A tyrosine on one strand of the target, a FecR family protein from Bordetella pertussis, sits where a loop and a helix of a 73-residue minibinder meet. All structures and outcomes here are computed, not measured: whether a change strengthens, weakens or maintains binding is a computational prediction.

Target sequence: MADASTGVGERRQIVPGPGVRLVLASDSAVRLRIDATRRAIALLRGEMLVDVHSGAAQPALQVDTGYGMALAEQARFGVCRAGGSARIGVYAGSVQVASAPHAPWHRGEAGESLRLD

Starting binder: MKKEKKPFKPKFLEGMEPEEMTIDELKIAIEYYLSYLGPEYAKSYDEIEEVIDKMSIEELRELLKKLKEEAEQ

Predicted complex (target, then binder):
Amino acid sequence: MADASTGVGERRQIVPGPGVRLVLASDSAVRLRIDATRRAIALLRGEMLVDVHSGAAQPALQVDTGYGMALAEQARFGVCRAGGSARIGVYAGSVQVASAPHAPWHRGEAGESLRLD
Amino acid sequence: MKKEKKPFKPKFLEGMEPEEMTIDELKIAIEYYLSYLGPEYAKSYDEIEEVIDKMSIEELRELLKKLKEEAEQ
């Protein structure tokens, strides 16, 4: 079950915890797992835009794209799922991305996109 | 995994006017267009980020309009 979702043509701002802001685009859904020890978001369908800032005691934000994992501490980036793949577009900061739990991590810089499938 | 040299355009930017955007959406849109416009904006990127965080919503709307026009030329 999604913790937050949008219908077709809807968009929605969510502040799921300190230092994290989301914008859900049309027909999107997320699951949220944010507490004192972790900050994790799963994109279940659609597209979201993420603004994350990490303070001294805050863990990196984990984003499960369905086709790989992203980690970010200070970044603005988008994640979308379509056609059996996910894309991560980095607008500011940097994001580390892996296609599977034990796969190598790759850094995405502002101005880049990464495709996972 | 494949890297691409241009960021994908956020879906919510299609059909939205700057006046309909929140401050967070405006900042994301501005940073998308800055990242899209590439190296000729690189040297001012950190400076613009600092300034963007202090801008009013009206200033953000005006900046977004200018960047969008530049990117679409």

That tyrosine is Tyr91. The binder's N-terminal strand pairs with target Ser113 and Arg115, the following loop runs past Tyr91, and the first helix lies over target Leu49 and Arg76. Each round alters the current lead, initially the starting binder.

## Round 1: Glu4 to Gln

Changing binder Glu4 to Gln is expected to reduce affinity. This strand glutamate forms a salt bridge with target Arg87 and a backbone hydrogen bond with Ser113. Losing the charge may be the cost, though the variant has no reliable pose to check.

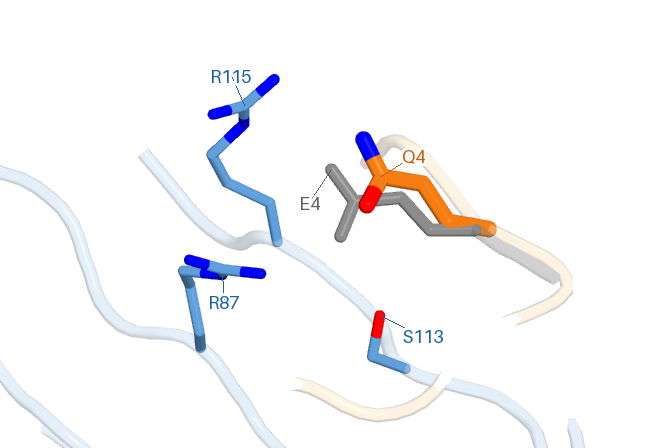
Glu4 to Gln near target Arg87, Ser113 and Arg115, with the old side chain gray, the new one orange and target residues blue. The close-ups each come from a single predicted structure, whose polar contacts are dashed; only those that persist from model to model count as bonds in the text.

## Round 2: Asp53 to Glu

Asp53 to Glu, in the binder's second helix, is disfavored by the calculation. The aspartate has no stable target contact and the variant cannot be placed confidently, so contacts leave this unexplained.

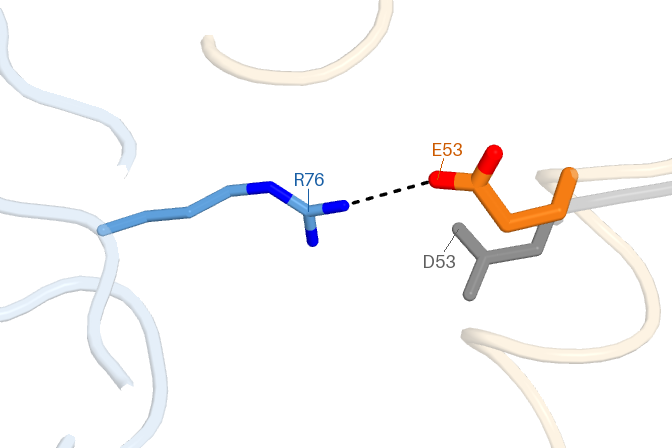
Asp53 to Glu, with target Arg76.

## Round 3: Phe8 to Glu

With binder Phe8 changed to Glu, predicted binding is sharply reduced. This loop residue rests on target Gly78, Val79, Cys80, Arg87, Ile88 and Gly89. Glycines leave room for a ring, and a carboxylate probably suits that largely nonpolar patch poorly. No dependable pose emerges.

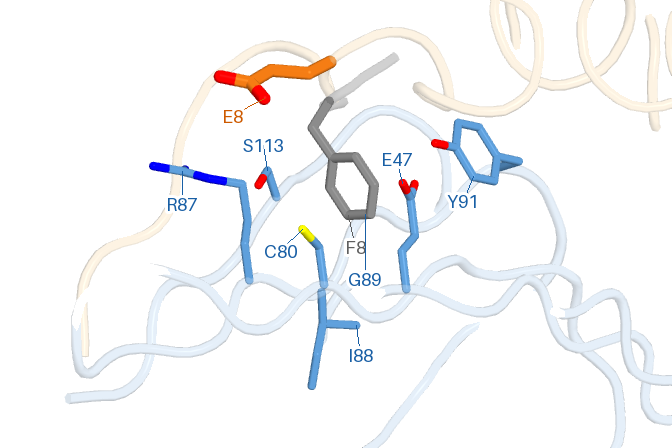
Phe8 to Glu, with target Cys80, Arg87, Ile88, Gly89 and Tyr91.

## Round 4: Ile28 to Phe

Ile28 to Phe, in the binder's first helix, is expected to enhance affinity greatly. Isoleucine touches only target Leu49, whereas the ring also reaches Val23, Val50, Asp51, Arg76 and Tyr91, apparently filling vacant space. Binder Lys6 and Tyr45 gain hydrogen bonds to the target backbone at Gly111 and Val52, respectively. This becomes the current lead.

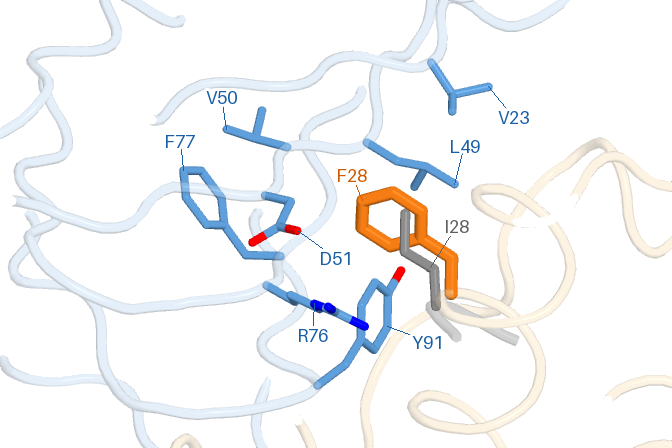
Ile28 to Phe, with target Val23, Leu49, Asp51, Arg76 and Tyr91.

## Round 5: Glu4 to Pro

The calculation strongly disfavors binder Glu4 to Pro. Proline still touches target Ser113 but has no amide hydrogen, and their backbone hydrogen bond disappears, as does the one between binder Lys6 and target Gly111. Disrupted strand pairing likely explains why this costs more than glutamine.

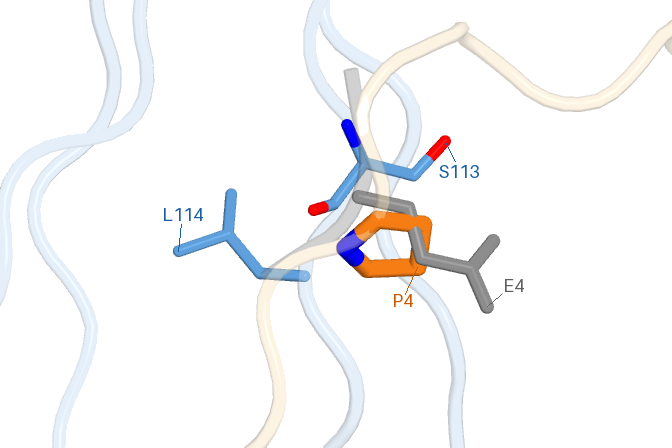
Glu4 to Pro, with target Ser113 and Leu114.

## Round 6: Phe12 to Leu

Predicted binding is reduced when Phe12 in the binder's loop becomes Leu. Leucine keeps the contacts with target Arg11 and Leu49 and adds Val23 and Ala25. However, binder Phe28 and Ser35 lose touch with target Tyr91, so the cost may arise elsewhere in the interface.

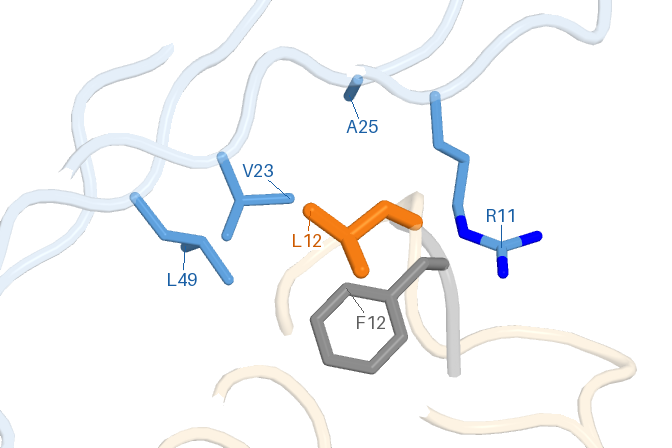
Phe12 to Leu, with target Arg11, Val23, Ala25 and Leu49.

## Round 7: Phe28 to Val

Binder Phe28 to Val is expected to reduce affinity substantially. Valine still meets target Leu49, Arg76 and Tyr91 but falls short of Val23, Val50 and Asp51. Like the original isoleucine, it seems too small for the space.

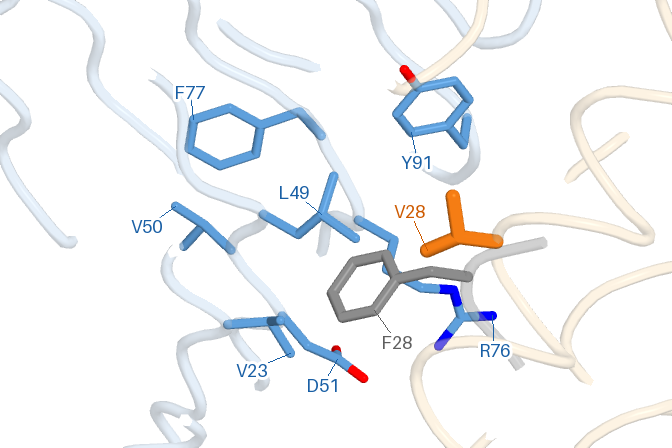
Phe28 to Val, with target Val23, Leu49, Val50, Asp51 and Arg76.

## Round 8: Phe28 to Asn

Asn in place of binder Phe28 is heavily disfavored by the calculation. No trustworthy pose results, but a short polar amide is presumably a poor substitute for a ring against target Val23 and Leu49.

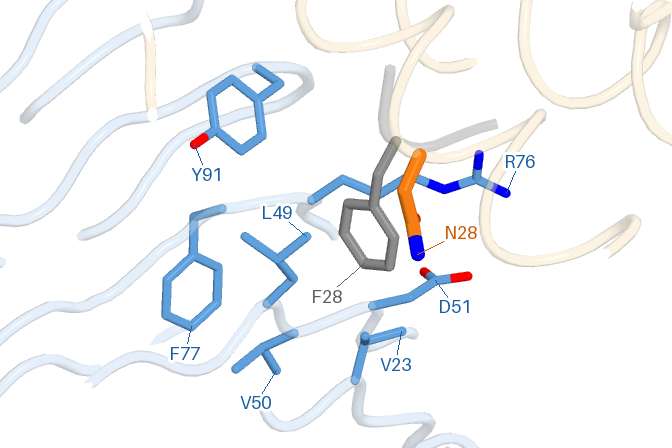
Phe28 to Asn, overlaid on the earlier pose, with target Val23, Leu49 and Arg76.

## Round 9: Tyr45 to Leu

Changing Tyr45 to Leu in the binder's second helix leaves predicted binding much reduced. Tyrosine hydrogen-bonds to target Asp51 and the Val52 backbone and lies against His53, Gln74 and Ala75. Leucine touches only Ala92, suggesting that this polar patch needs the ring's reach, its hydroxyl or both.

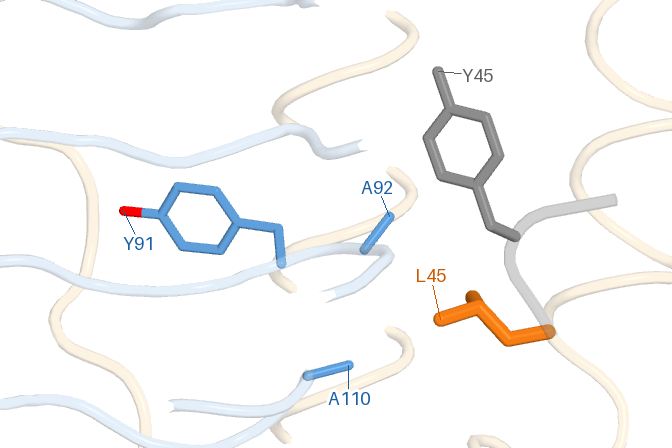
Tyr45 to Leu, with the old binder laid onto the new pose, near target Tyr91, Ala92 and Ala110.

## Round 10: Lys3 to Val

Predicted binding is essentially unchanged by Lys3 to Val in the binder's strand. The salt bridge with target Glu112 and hydrogen bond to the Arg107 backbone give way to packing against His106, while Leu114 stays in contact. Valine suits strands and may compensate, but the lead keeps lysine.

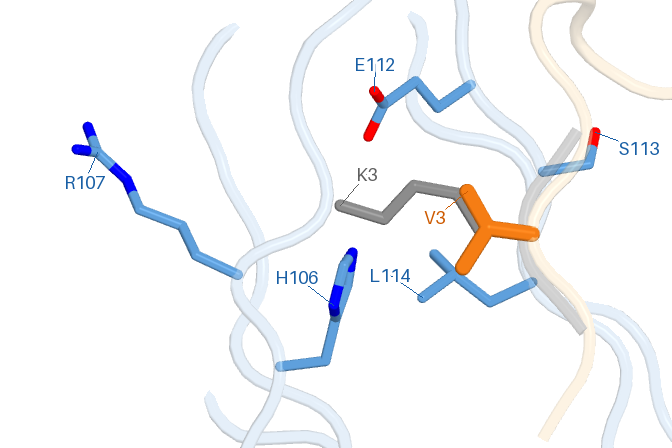
Lys3 to Val, with target His106, Arg107, Glu112 and Leu114.

## Round 11: Tyr32 to Leu

Tyr32 to Leu, in the binder's first helix, is expected to lower affinity considerably. Leucine retains contact with target Tyr91 and adds Leu49, but the pose shifts and binder Pro10 loses both of those partners. The tyrosine may help seat the neighboring loop.

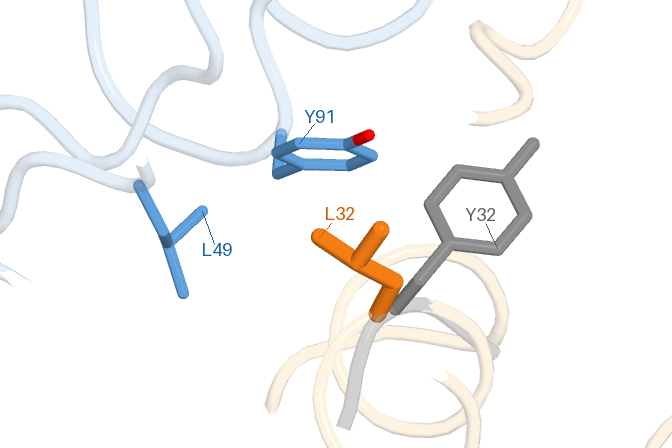
Tyr32 to Leu, with the old binder laid onto the new pose, near target Leu49 and Tyr91.

## Round 12: Met16 to Thr

The calculation favors Met16 to Thr in the binder's loop. Methionine leans on target Arg11, which threonine hardly reaches. The backbone of binder Glu20 gains a hydrogen bond to that arginine, while binder Tyr45 loses its bond to target Val52. This trade does not clearly explain the gain. The variant becomes the current lead.

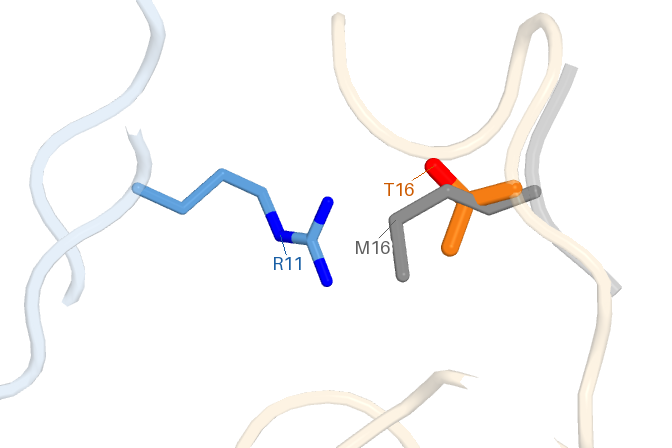
Met16 to Thr, with target Arg11.

## Round 13: Tyr32 to Ile

With Ile replacing binder Tyr32, predicted binding drops steeply. Isoleucine contacts target Leu49 and Arg76 instead of Tyr91, and binder Pro10 again loses Leu49 and Tyr91. Both aliphatic replacements thus suggest that the ring supports the loop.

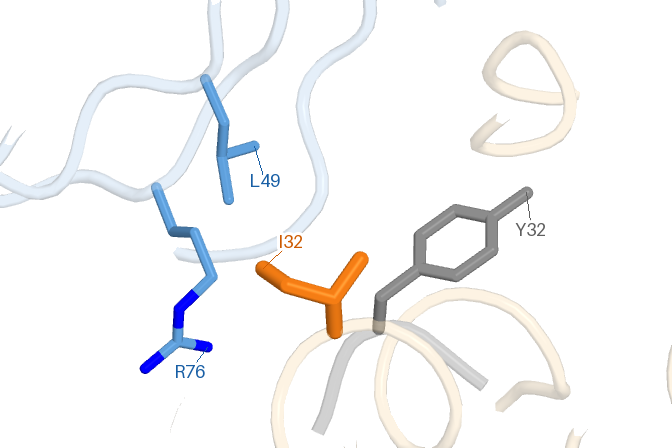
Tyr32 to Ile, with the old binder laid onto the new pose, near target Leu49 and Arg76.

## Round 14: Glu25 to Asp

Shortening Glu25 to Asp in the binder's first helix is disfavored by the calculation. The salt bridge with target Arg11 survives, but the hydrogen bond to Gln13 and the packing on Arg11, Gln13 and Val23 go. Length appears to matter even when the charge is kept.

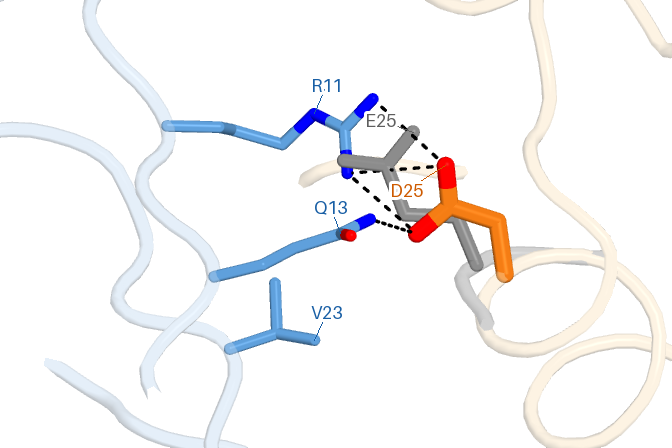
Glu25 to Asp, with target Arg11, Gln13 and Val23.

## Round 15: Glu31 to Ser

Predicted binding is greatly improved by Glu31 to Ser in the binder's first helix. A salt bridge with target Arg76 becomes a hydrogen bond, and serine also contacts Tyr91. Binder Ser35 now reaches target Ala110, although binder Phe28 loses Tyr91. A small polar residue may let the helix settle more comfortably. This is now the current lead.

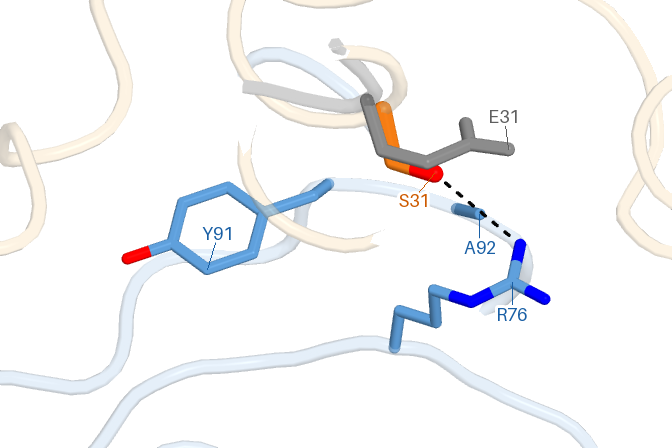
Glu31 to Ser, with target Arg76, Tyr91 and Ala92.

## Round 16: Pro39 to Val

The calculation is indifferent to Pro39 to Val, in the loop after the binder's first helix. Neither residue holds a lasting target contact, which may explain the tolerance. Proline stays.

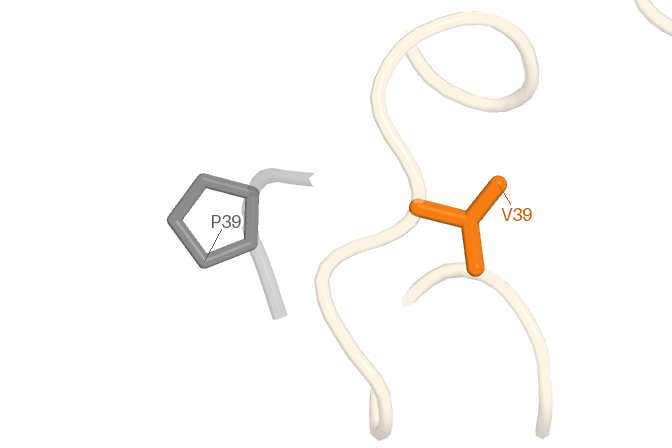
Pro39 to Val, with the old binder laid onto the new pose and no target residue close enough to draw.

## Round 17: Lys3 to Thr

Binder Lys3 to Thr is expected to leave affinity about the same. Threonine rests against target Glu112, giving up the salt bridge and the contacts with Arg107 and Leu114. As with valine, the charge seems dispensable. The lead stands.

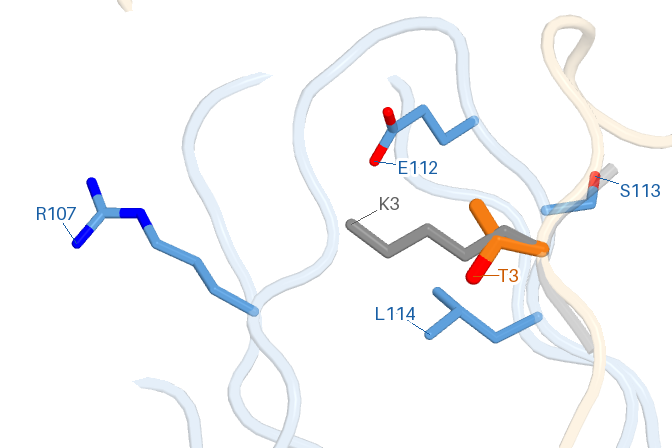
Lys3 to Thr, with target Arg107, Glu112 and Leu114.

## Round 18: Thr16 to Val

Predicted binding holds steady when binder Thr16 becomes Val. Valine restores packing on target Arg11, so neither avoiding that arginine nor having a hydroxyl seems to explain threonine's edge over methionine. The shared short, branched shape might. Threonine is kept.

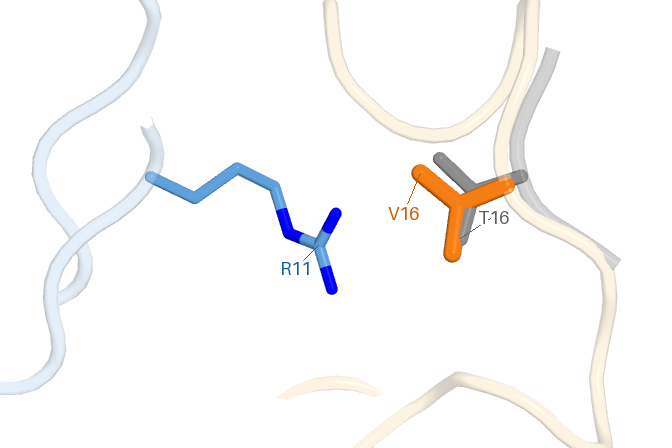
Thr16 to Val, with target Arg11.

## Round 19: Lys2 to Thr

Lys2 to Thr, in the binder's strand, makes little difference to predicted binding. Both residues hydrogen-bond to target Arg115 through the backbone, so the side chain probably matters little. Lysine remains.

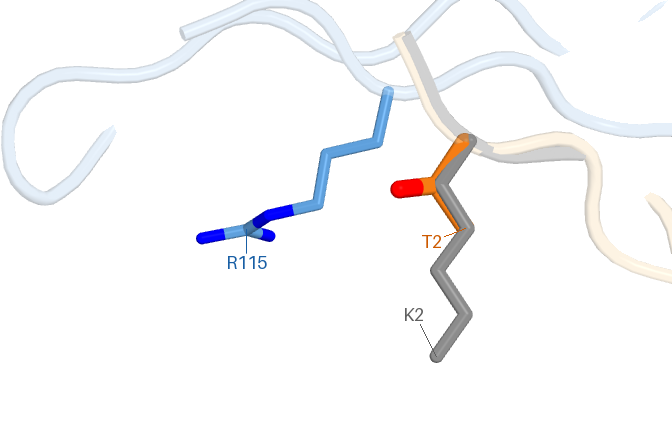
Lys2 to Thr, with target Arg115.

## What the target wants

The best design carries Ile28 to Phe, Met16 to Thr and Glu31 to Ser. Its modelled interface is confident, and its predicted binding is far better than the starting binder's.

Final binder: MKKEKKPFKPKFLEGTEPEEMTIDELKFAISYYLSYLGPEYAKSYDEIEEVIDKMSIEELRELLKKLKEEAEQ

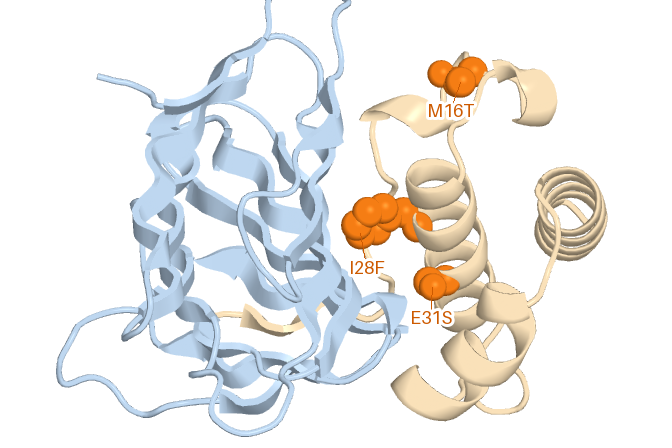
The final complex, with the target pale blue, the binder pale orange and the changed side chains as orange spheres.

The predictions favor aromatic binder residues at the heart of the interface: Phe8 over target Gly78 and Gly89, Phe28 across Val23 and Leu49, Tyr32 against Tyr91, and Tyr45 bonded to Asp51. Every non-aromatic replacement tried at these positions carries a large predicted cost, and Phe is also preferred to Leu at binder position 12.

Around them, the calculations favor Glu4 in a strand paired with target Ser113, the full length of Glu25 beside target Arg11 and Gln13, a small polar Ser31 next to target Arg76, and a short, branched residue at binder position 16. Binder positions 2, 3 and 39 tolerate the changes tried. The predictions argue against proline at binder position 4, a carboxylate at 8, smaller side chains in place of the rings and, for unclear reasons, Glu at 53.